The target is a STAS domain-containing protein from Chloroflexota. Its binding site is largely helical, with loops and strand residues alongside, and mixes nonpolar side chains with polar ones, including several arginines.

Target sequence: MSDSESSICLHPNGYIEVIFRGVVRSSRLAELIEEAQRLSEKYSSINVLIDGRNGATSRTARSFSTMMRMGRFPNVTQLIILTTDDPARIDAIRGPGVVTSILTSALGFRPIYTSDEAEARRLAAKK

Starting binder, a 65-residue minibinder: SFDFEKYANVVTFDELMDKMADYVRKLIKERFGDKLSKEEVEELVRQTIDQFIAEFGVDPDADND

Co-folded model of the target and the binder:
């Protein structure tokens, strides 16, 4: 698996779908994010689904900064991240509500994390 | 909100996390003032950074681009 297989498209159900494959280096991530921005500009409001079940971004300052840009695009209403993490692990990671509130203030947006593909696609298609 | 782009090309990931921790500490102190001890503030900072890292994943093979 390589990041060259990562892809982005406008899904028929009306959301931007980004699929990560393997290790997504910051240069490839920037390409994906730039295309997401171009797609989002065609709509007054659109959601983004990131499918990270078979890939993840590199752990660098550049990659994380690039990911945070996507949550801040003016026409992106919701960012949904689909992961393979156990739902119990997702709940354990989130900690107290006050921590989540502080993190949301620091980021300026709040992505939705889920390991439930049907839920992720339902949320992404929601207006 | 925290300005990730200010640091993106000039710091390591660990340095970025230190800068984010400084920002988070400021937010905690603004929200809670003197109601929390130093130890409680630092614990909330740690939990917030840990949640951020956990939610956005880690690739141990990709410390460099």
């Amino acid at each position: 698996m390589s990041d060259s297989e990562s892809s982005i498209c406008l899904h028929p159900n009306g959301y931007i779908e980004v699929i990560f494959r393997g290790v997504v280096r910051s240069s490839r991530l920037a390409e994906l994010i730039e295309e997401a921005q171009r797609l989002s500009e065609k709509y007054s409001s659109i959601n983004v689904l990131i499918d990270g079940r078979n890939g993840a971004t590199s752990r660098t300052a550049r990659s994380f900064s690039t990911m945070m840009r996507m949550g801040r695009f003016p026409n992106v209403t919701q960012l949904i991240i689909l992961t393979t993490d156990d739902p119990a692990r997702i709940d354990a990671i989130r900690g107290p509500g006050v921590v989540t509130s502080i993190l949301t203030s620091a980021l300026g947006f709040r992505p939705i994390y889920t390991s439930d593909e049907a839920e992720a696609r339902r949320l992404a298609a929601k207006k | 909100s925290f300005d990730f782009e200010k640091y993106a090309n000039v710091v390591t990931f660990d340095e970025l996390m230190d800068k984010m921790a400084d920002y988070v500490r400021k937010l905690i102190k603004e929200r809670f003032g003197d109601k929390l001890s130093k130890e409680e503030v630092e614990e909330l900072v740690r939990q917030t950074i840990d949640q951020f890292i956990a939610e956005f994943g880690v690739d141990p093979d990709a410390d460099n681009d």

All structures and binding changes here are computed, not measured in a laboratory. Each design makes one replacement in the reference, the best binder so far, and is compared with it.

## Design 1

Binder loop residue Val58 rests against target Arg59. What is the predicted effect of Val58→Ile on complex formation?

Essentially none, so the starting binder remains the reference. Isoleucine only grazes Arg59, and its extra carbon apparently finds nothing useful to cover.

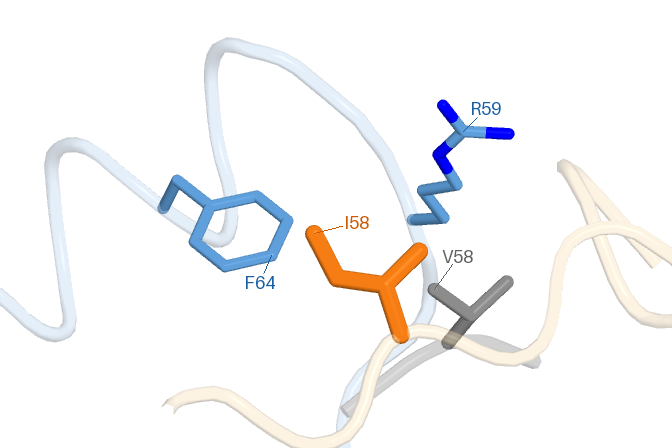
Val58→Ile near target Arg59 and Phe64, with the old side chain gray, the new one orange and target residues blue. These views use one predicted model apiece and draw its polar contacts as dashes; the description keeps to bonds found in a majority of the models.

## Design 2

Consider Asp59→Leu, at a loop residue that skims target Val23, Thr57 and Arg59. Does it raise, lower or preserve predicted binding?

It preserves it, and aspartate stays. Leucine hydrogen-bonds to target Arg59 through its backbone, which needs no particular side chain.

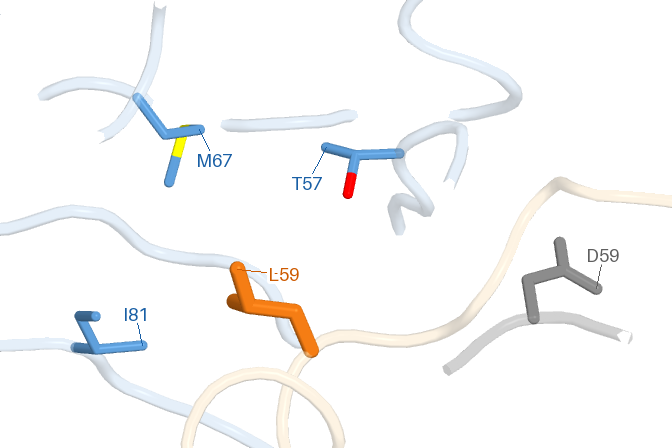
Asp59→Leu with target Thr57, Met67 and Ile81, the old binder overlaid on the new pose.

## Design 3

Glu55, in the binder's third helix, lies against target Ile93 and Tyr113, with a backbone hydrogen bond to the latter. Verdict on Glu55→Tyr?

Predicted to be beneficial, and this becomes the reference. Tyrosine gives up that bond but meets target Ile93 and Pro111, while binder Phe56 reaches target Ile81. An aromatic ring probably suits this nonpolar patch better than a carboxylate.

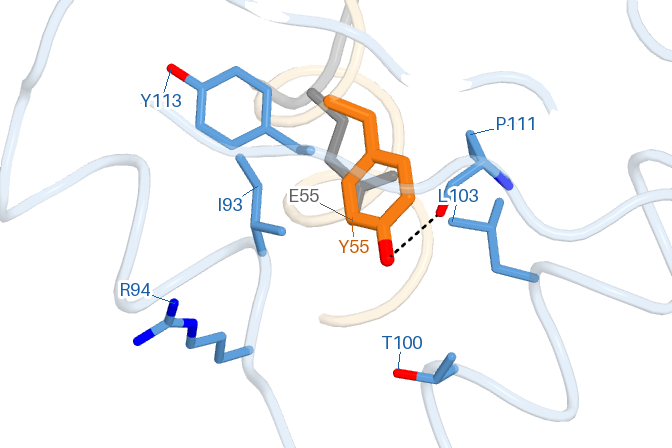
Tyrosine replacing Glu55, near target Ile93, Pro111 and Tyr113.

## Design 4

Tyr7, in the first helix, only brushes target Ala61. How should Tyr7→Phe affect complex formation?

It is predicted to leave it unaffected, so tyrosine stays. Phenylalanine is just as marginal, suggesting that the hydroxyl does little at the interface.

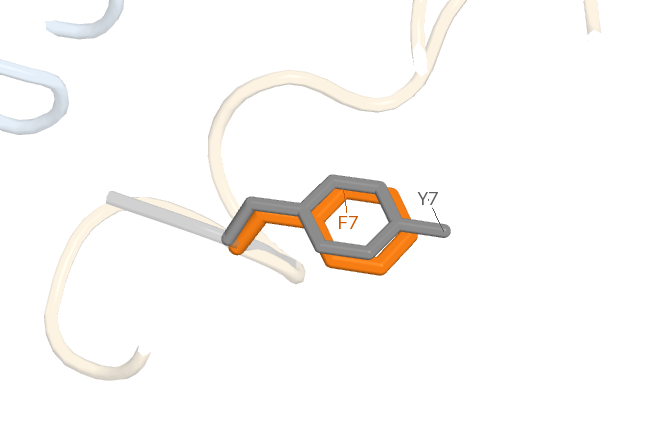
Tyr7→Phe, with no target residue close enough to draw.

## Design 5

Met20, in the second helix, lightly touches target Leu103, Ala106 and Leu107. Does Met20→Phe raise, lower or preserve binding?

Predicted binding is preserved, and the reference stands. The ring sits more fully against those same residues, so the contacts do not explain the lack of gain.

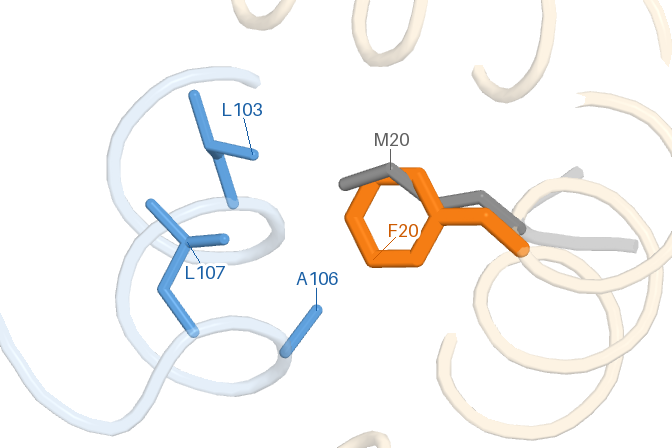
Met20→Phe beside target Leu103, Ala106 and Leu107.

## Design 6

Loop residue Asn9 makes only glancing contact with target Arg62. Verdict on Asn9→Gly?

Neutral in the prediction, and not adopted. Glycine still grazes Arg62, while binder Ala8 loses its backbone hydrogen bond to that residue. Neither that bond nor the asparagine side chain seems essential.

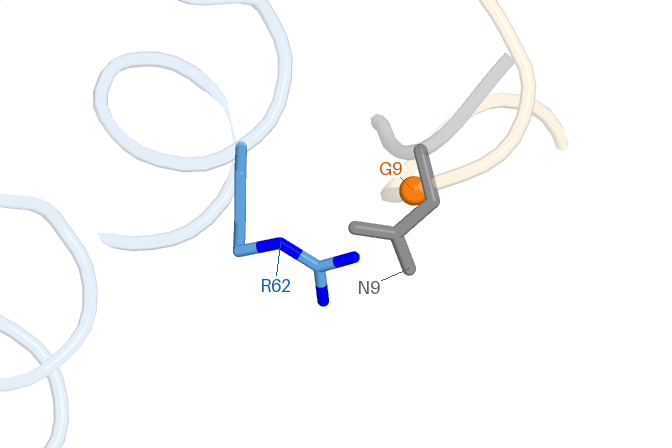
Asn9→Gly next to target Arg62.

## Design 7

Phe13, in the second helix, nestles against target Arg59, Thr60 and Phe64. What does Phe13→Gln do to complex formation?

Complex formation is predicted to be disfavoured, so phenylalanine stays. Glutamine touches target Thr60 and Ala61 and hydrogen-bonds to the Ala61 backbone, but loses Arg59 and Phe64. Binder Phe4 and Ala8 also lose backbone hydrogen bonds. The new polar contact probably cannot repay the loss of aromatic packing.

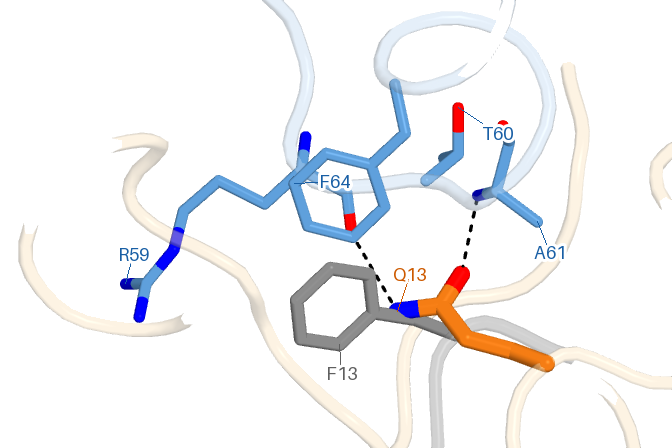
Phe13→Gln among target Arg59, Thr60, Ala61 and Phe64.

## Design 8

Consider Asp59→Glu, where the current reference's aspartate has no consistent target contact. Does predicted binding rise, fall or hold?

It holds, and the reference is unchanged. Glutamate just reaches target Val23 and Arg59. With leucine also neutral, this position seems indifferent to charge.

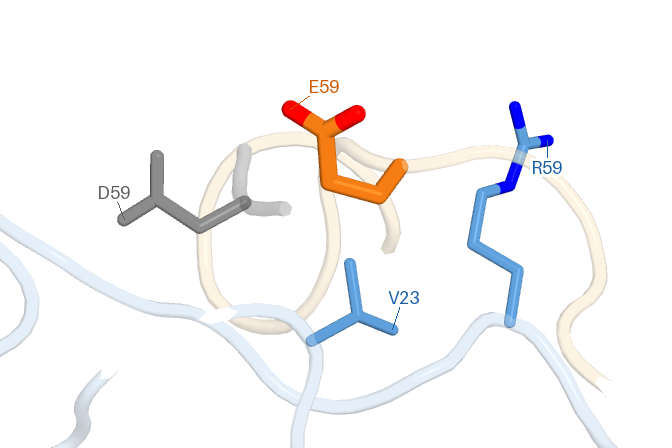
Asp59→Glu with target Val23 and Arg59, the old binder overlaid on the new pose.

## Design 9

Loop residue Thr12 skims target Ala61. Verdict on Thr12→Phe?

Predicted to be neutral, so threonine stays. The ring gets no more purchase on Ala61, and contacts elsewhere shift with no net benefit. Bulk probably has little to engage here.

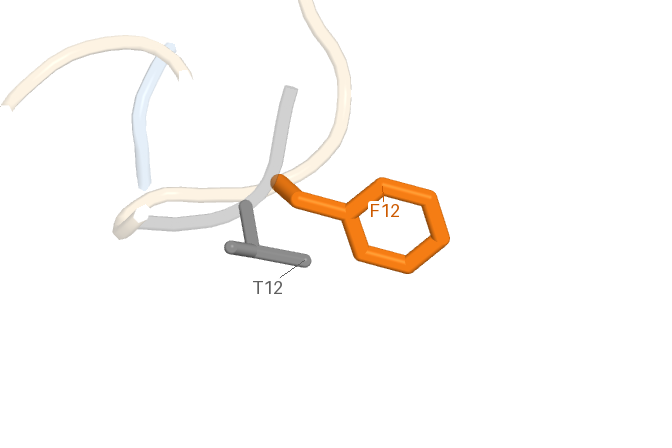
Thr12→Phe, with no target residue near enough to show.

## Design 10

Asp63, in the binder's terminal loop, leans on target Arg59. What is expected of complex formation after Asp63→Glu?

No real change is predicted, and aspartate stays. Glutamate keeps the same charge and partner, which likely makes the two interchangeable.

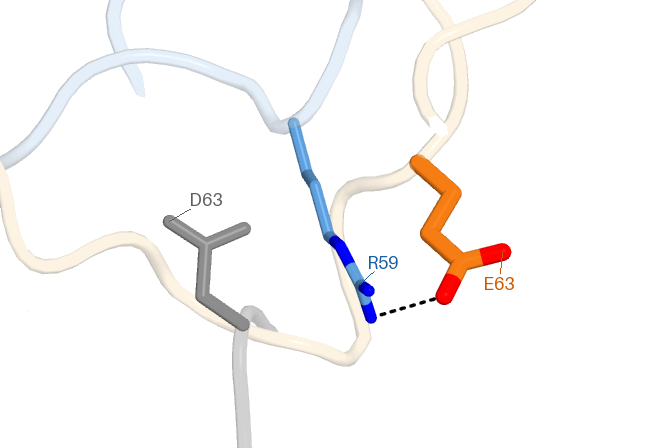
Asp63→Glu beside target Arg59.

## Design 11

Phe32, in the second helix, covers target Val98. Does Phe32→Asn raise, lower or preserve binding?

It is predicted to preserve it, and the reference stands. Asparagine has no lasting target contact, but binder Arg31 gains contact with target Ile102 and a hydrogen bond to the Ser101 backbone. These may compensate, or the Val98 contact may matter little.

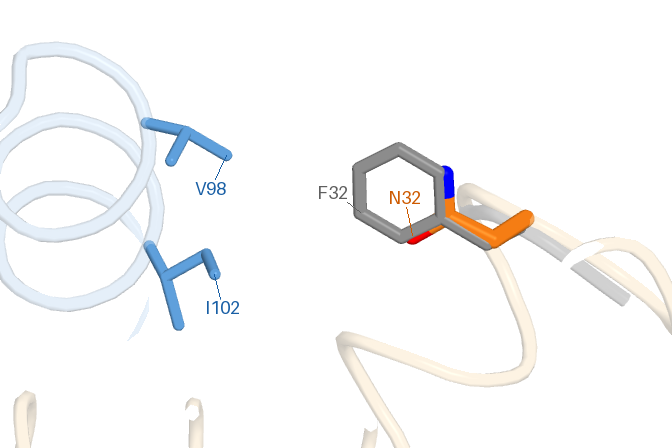
Phe32→Asn near target Val98 and Ile102.

## Design 12

Ser1, at the binder's amino terminus, brushes target Arg72 and the stretch from Ser105 to Gly108. Verdict on Ser1→Met?

Beneficial in the prediction, making this the new reference. Methionine settles against target Arg72, Leu107 and Gly108, and farther away the binder's third helix gains contacts with target Arg89 and Ala92. A longer, nonpolar side chain plausibly covers surface that serine hardly reaches.

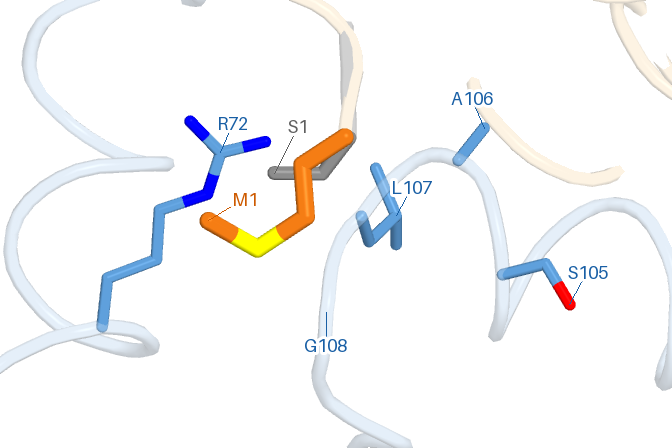
Ser1→Met with target Arg72 and Ser105 through Gly108.

## Design 13

Phe52, in the third helix, contacts target Phe64, Met68, Leu103 and Leu107. How does Phe52→Leu affect complex formation?

Complex formation is predicted to be favoured, and this design becomes the reference. Leucine loses Met68 but keeps the rest, and binder Phe4, Leu16 and Met17 now meet target Phe64. The smaller hydrophobic side chain may let its neighbours close around that ring.

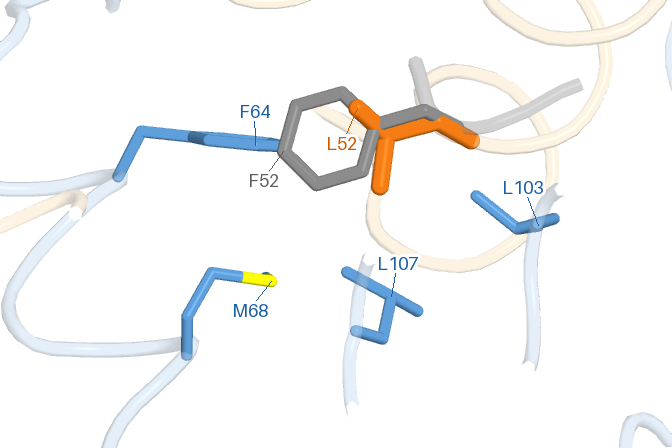
Phe52→Leu among target Phe64, Met68, Leu103 and Leu107.

## Design 14

Consider Asn64→Gln, at a binder tail residue that grazes target Arg25, Ser58 and Thr60. Is binding raised, lowered or preserved?

Preserved, by prediction, so asparagine stays. Glutamine hydrogen-bonds to Arg25 through its backbone, which may be worth little in a flexible tail.

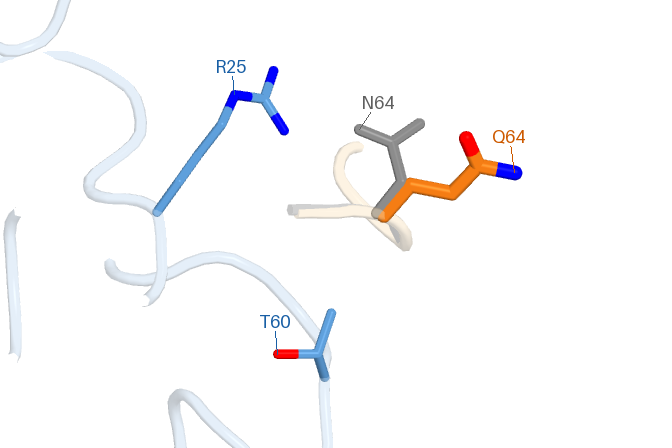
Asn64→Gln near target Arg25 and Thr60.

## Design 15

The same Asn64 still only skirts target Arg25, Ser58 and Thr60. Verdict on Asn64→Trp?

Predicted to be neutral, leaving the reference in place. Tryptophan lies against target Val23 and Arg25. Since neither amide nor ring helps, this position probably contributes little.

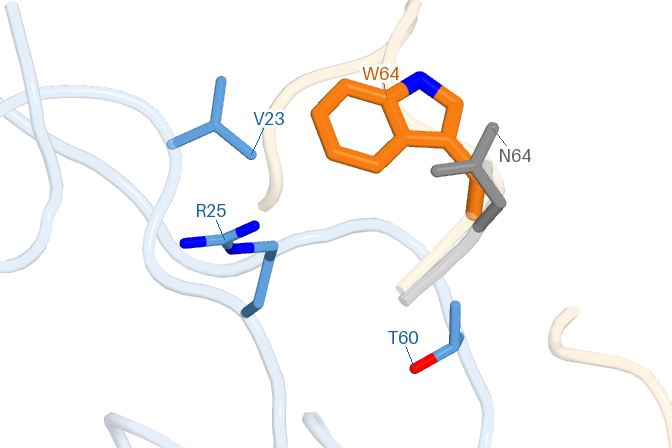
Asn64→Trp with target Val23, Arg25 and Thr60.

## Design 16

Leu16, in the second helix, sits against target Ala61 and Phe64. What is the outcome of Leu16→Asp for complex formation?

It is predicted to be strongly disfavoured, so leucine stays. Aspartate keeps Ala61 but loses Phe64, and hydrogen bonds from binder Phe4 and Asp65 to target Ser65 and Ser63, respectively, disappear. A charge is likely costly in this nonpolar spot, and aspartate also tends to weaken helices.

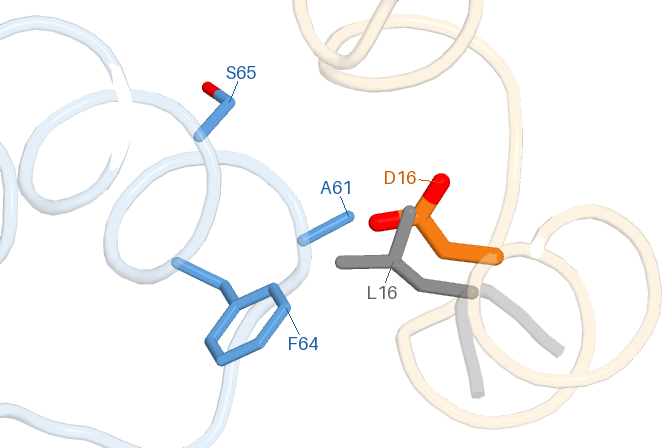
Leu16→Asp near target Ala61, Phe64 and Ser65.

## Design 17

In the current reference, Met1 lies along target Arg72 and Leu107. Does Met1→Phe raise, lower or preserve predicted binding?

It preserves it, and methionine stays. Phenylalanine keeps Leu107 and trades Arg72 for target Gly108. The position seems to favour nonpolar bulk without demanding one shape.

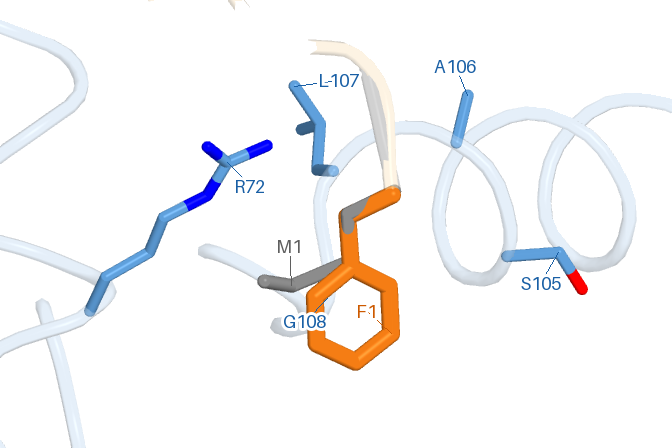
Met1→Phe with target Arg72, Leu107 and Gly108.

## Design 18

Arg31, in the second helix, hydrogen-bonds to target Ser101. Verdict on Arg31→His?

Neutral as modelled, and not carried forward. The shorter histidine makes no persistent target contact, suggesting that the bond is dispensable.

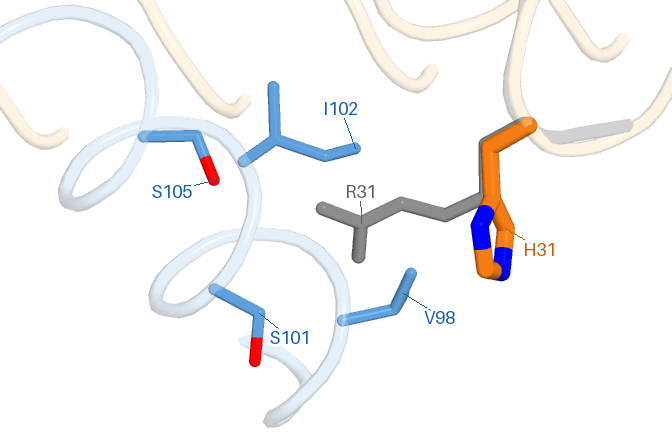
Arg31→His near target Ser101, Ile102 and Ser105.

## Design 19

Leu27, also in the second helix, rests on target Ser105 and Ala106. How does complex formation respond to Leu27→Arg?

It is predicted to be unaffected, and leucine stays. Arginine only brushes Ser105, and binder Met20 loses target Ala106. The long side chain may be able to turn its charge toward solvent.

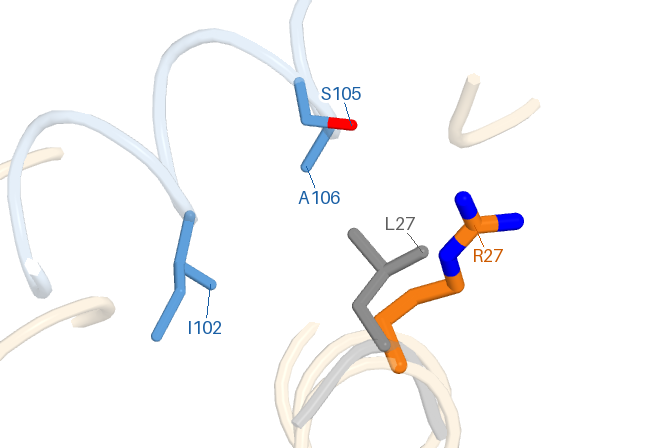
Leu27→Arg beside target Ile102, Ser105 and Ala106.

## What the target wants

The best binder is design 13, which carries Glu55→Tyr, Ser1→Met and Phe52→Leu. It is predicted to bind far better than the start, with a confidently modelled interface.

Final sequence: MFDFEKYANVVTFDELMDKMADYVRKLIKERFGDKLSKEEVEELVRQTIDQLIAYFGVDPDADND

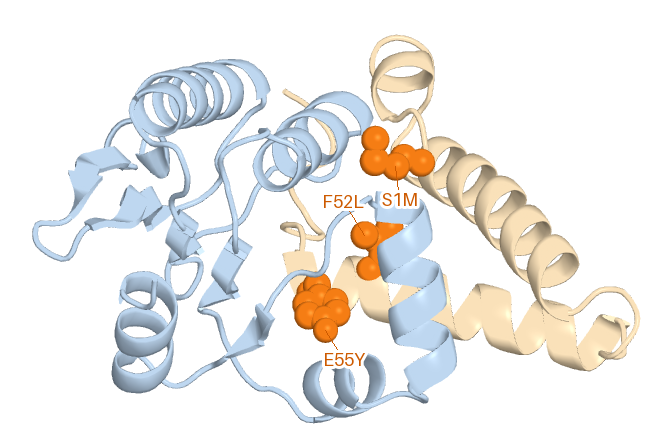
The final complex, target pale blue and binder pale orange, with side chains that differ from the start as orange spheres.

The predictions favour a well-fitted hydrophobic cluster around target Phe64: an aromatic ring at binder position 13, leucine at 16, and leucine rather than phenylalanine at 52, which also meets target Leu103 and Leu107. Binder Phe4 and Phe56 join this cluster, though neither is tested. They also favour tyrosine at binder position 55, against target Ile93 and Pro111, and methionine or phenylalanine at position 1, against target Leu107.

Binder positions 7, 9, 12, 20, 27, 31, 32, 58, 59, 63 and 64 tolerate the replacements tried without predicted gain, so extra contact alone is no guarantee. What the predictions advise against is trading the nonpolar side chains beside target Phe64 for polar or charged ones, such as glutamine at binder position 13 or, above all, aspartate at 16.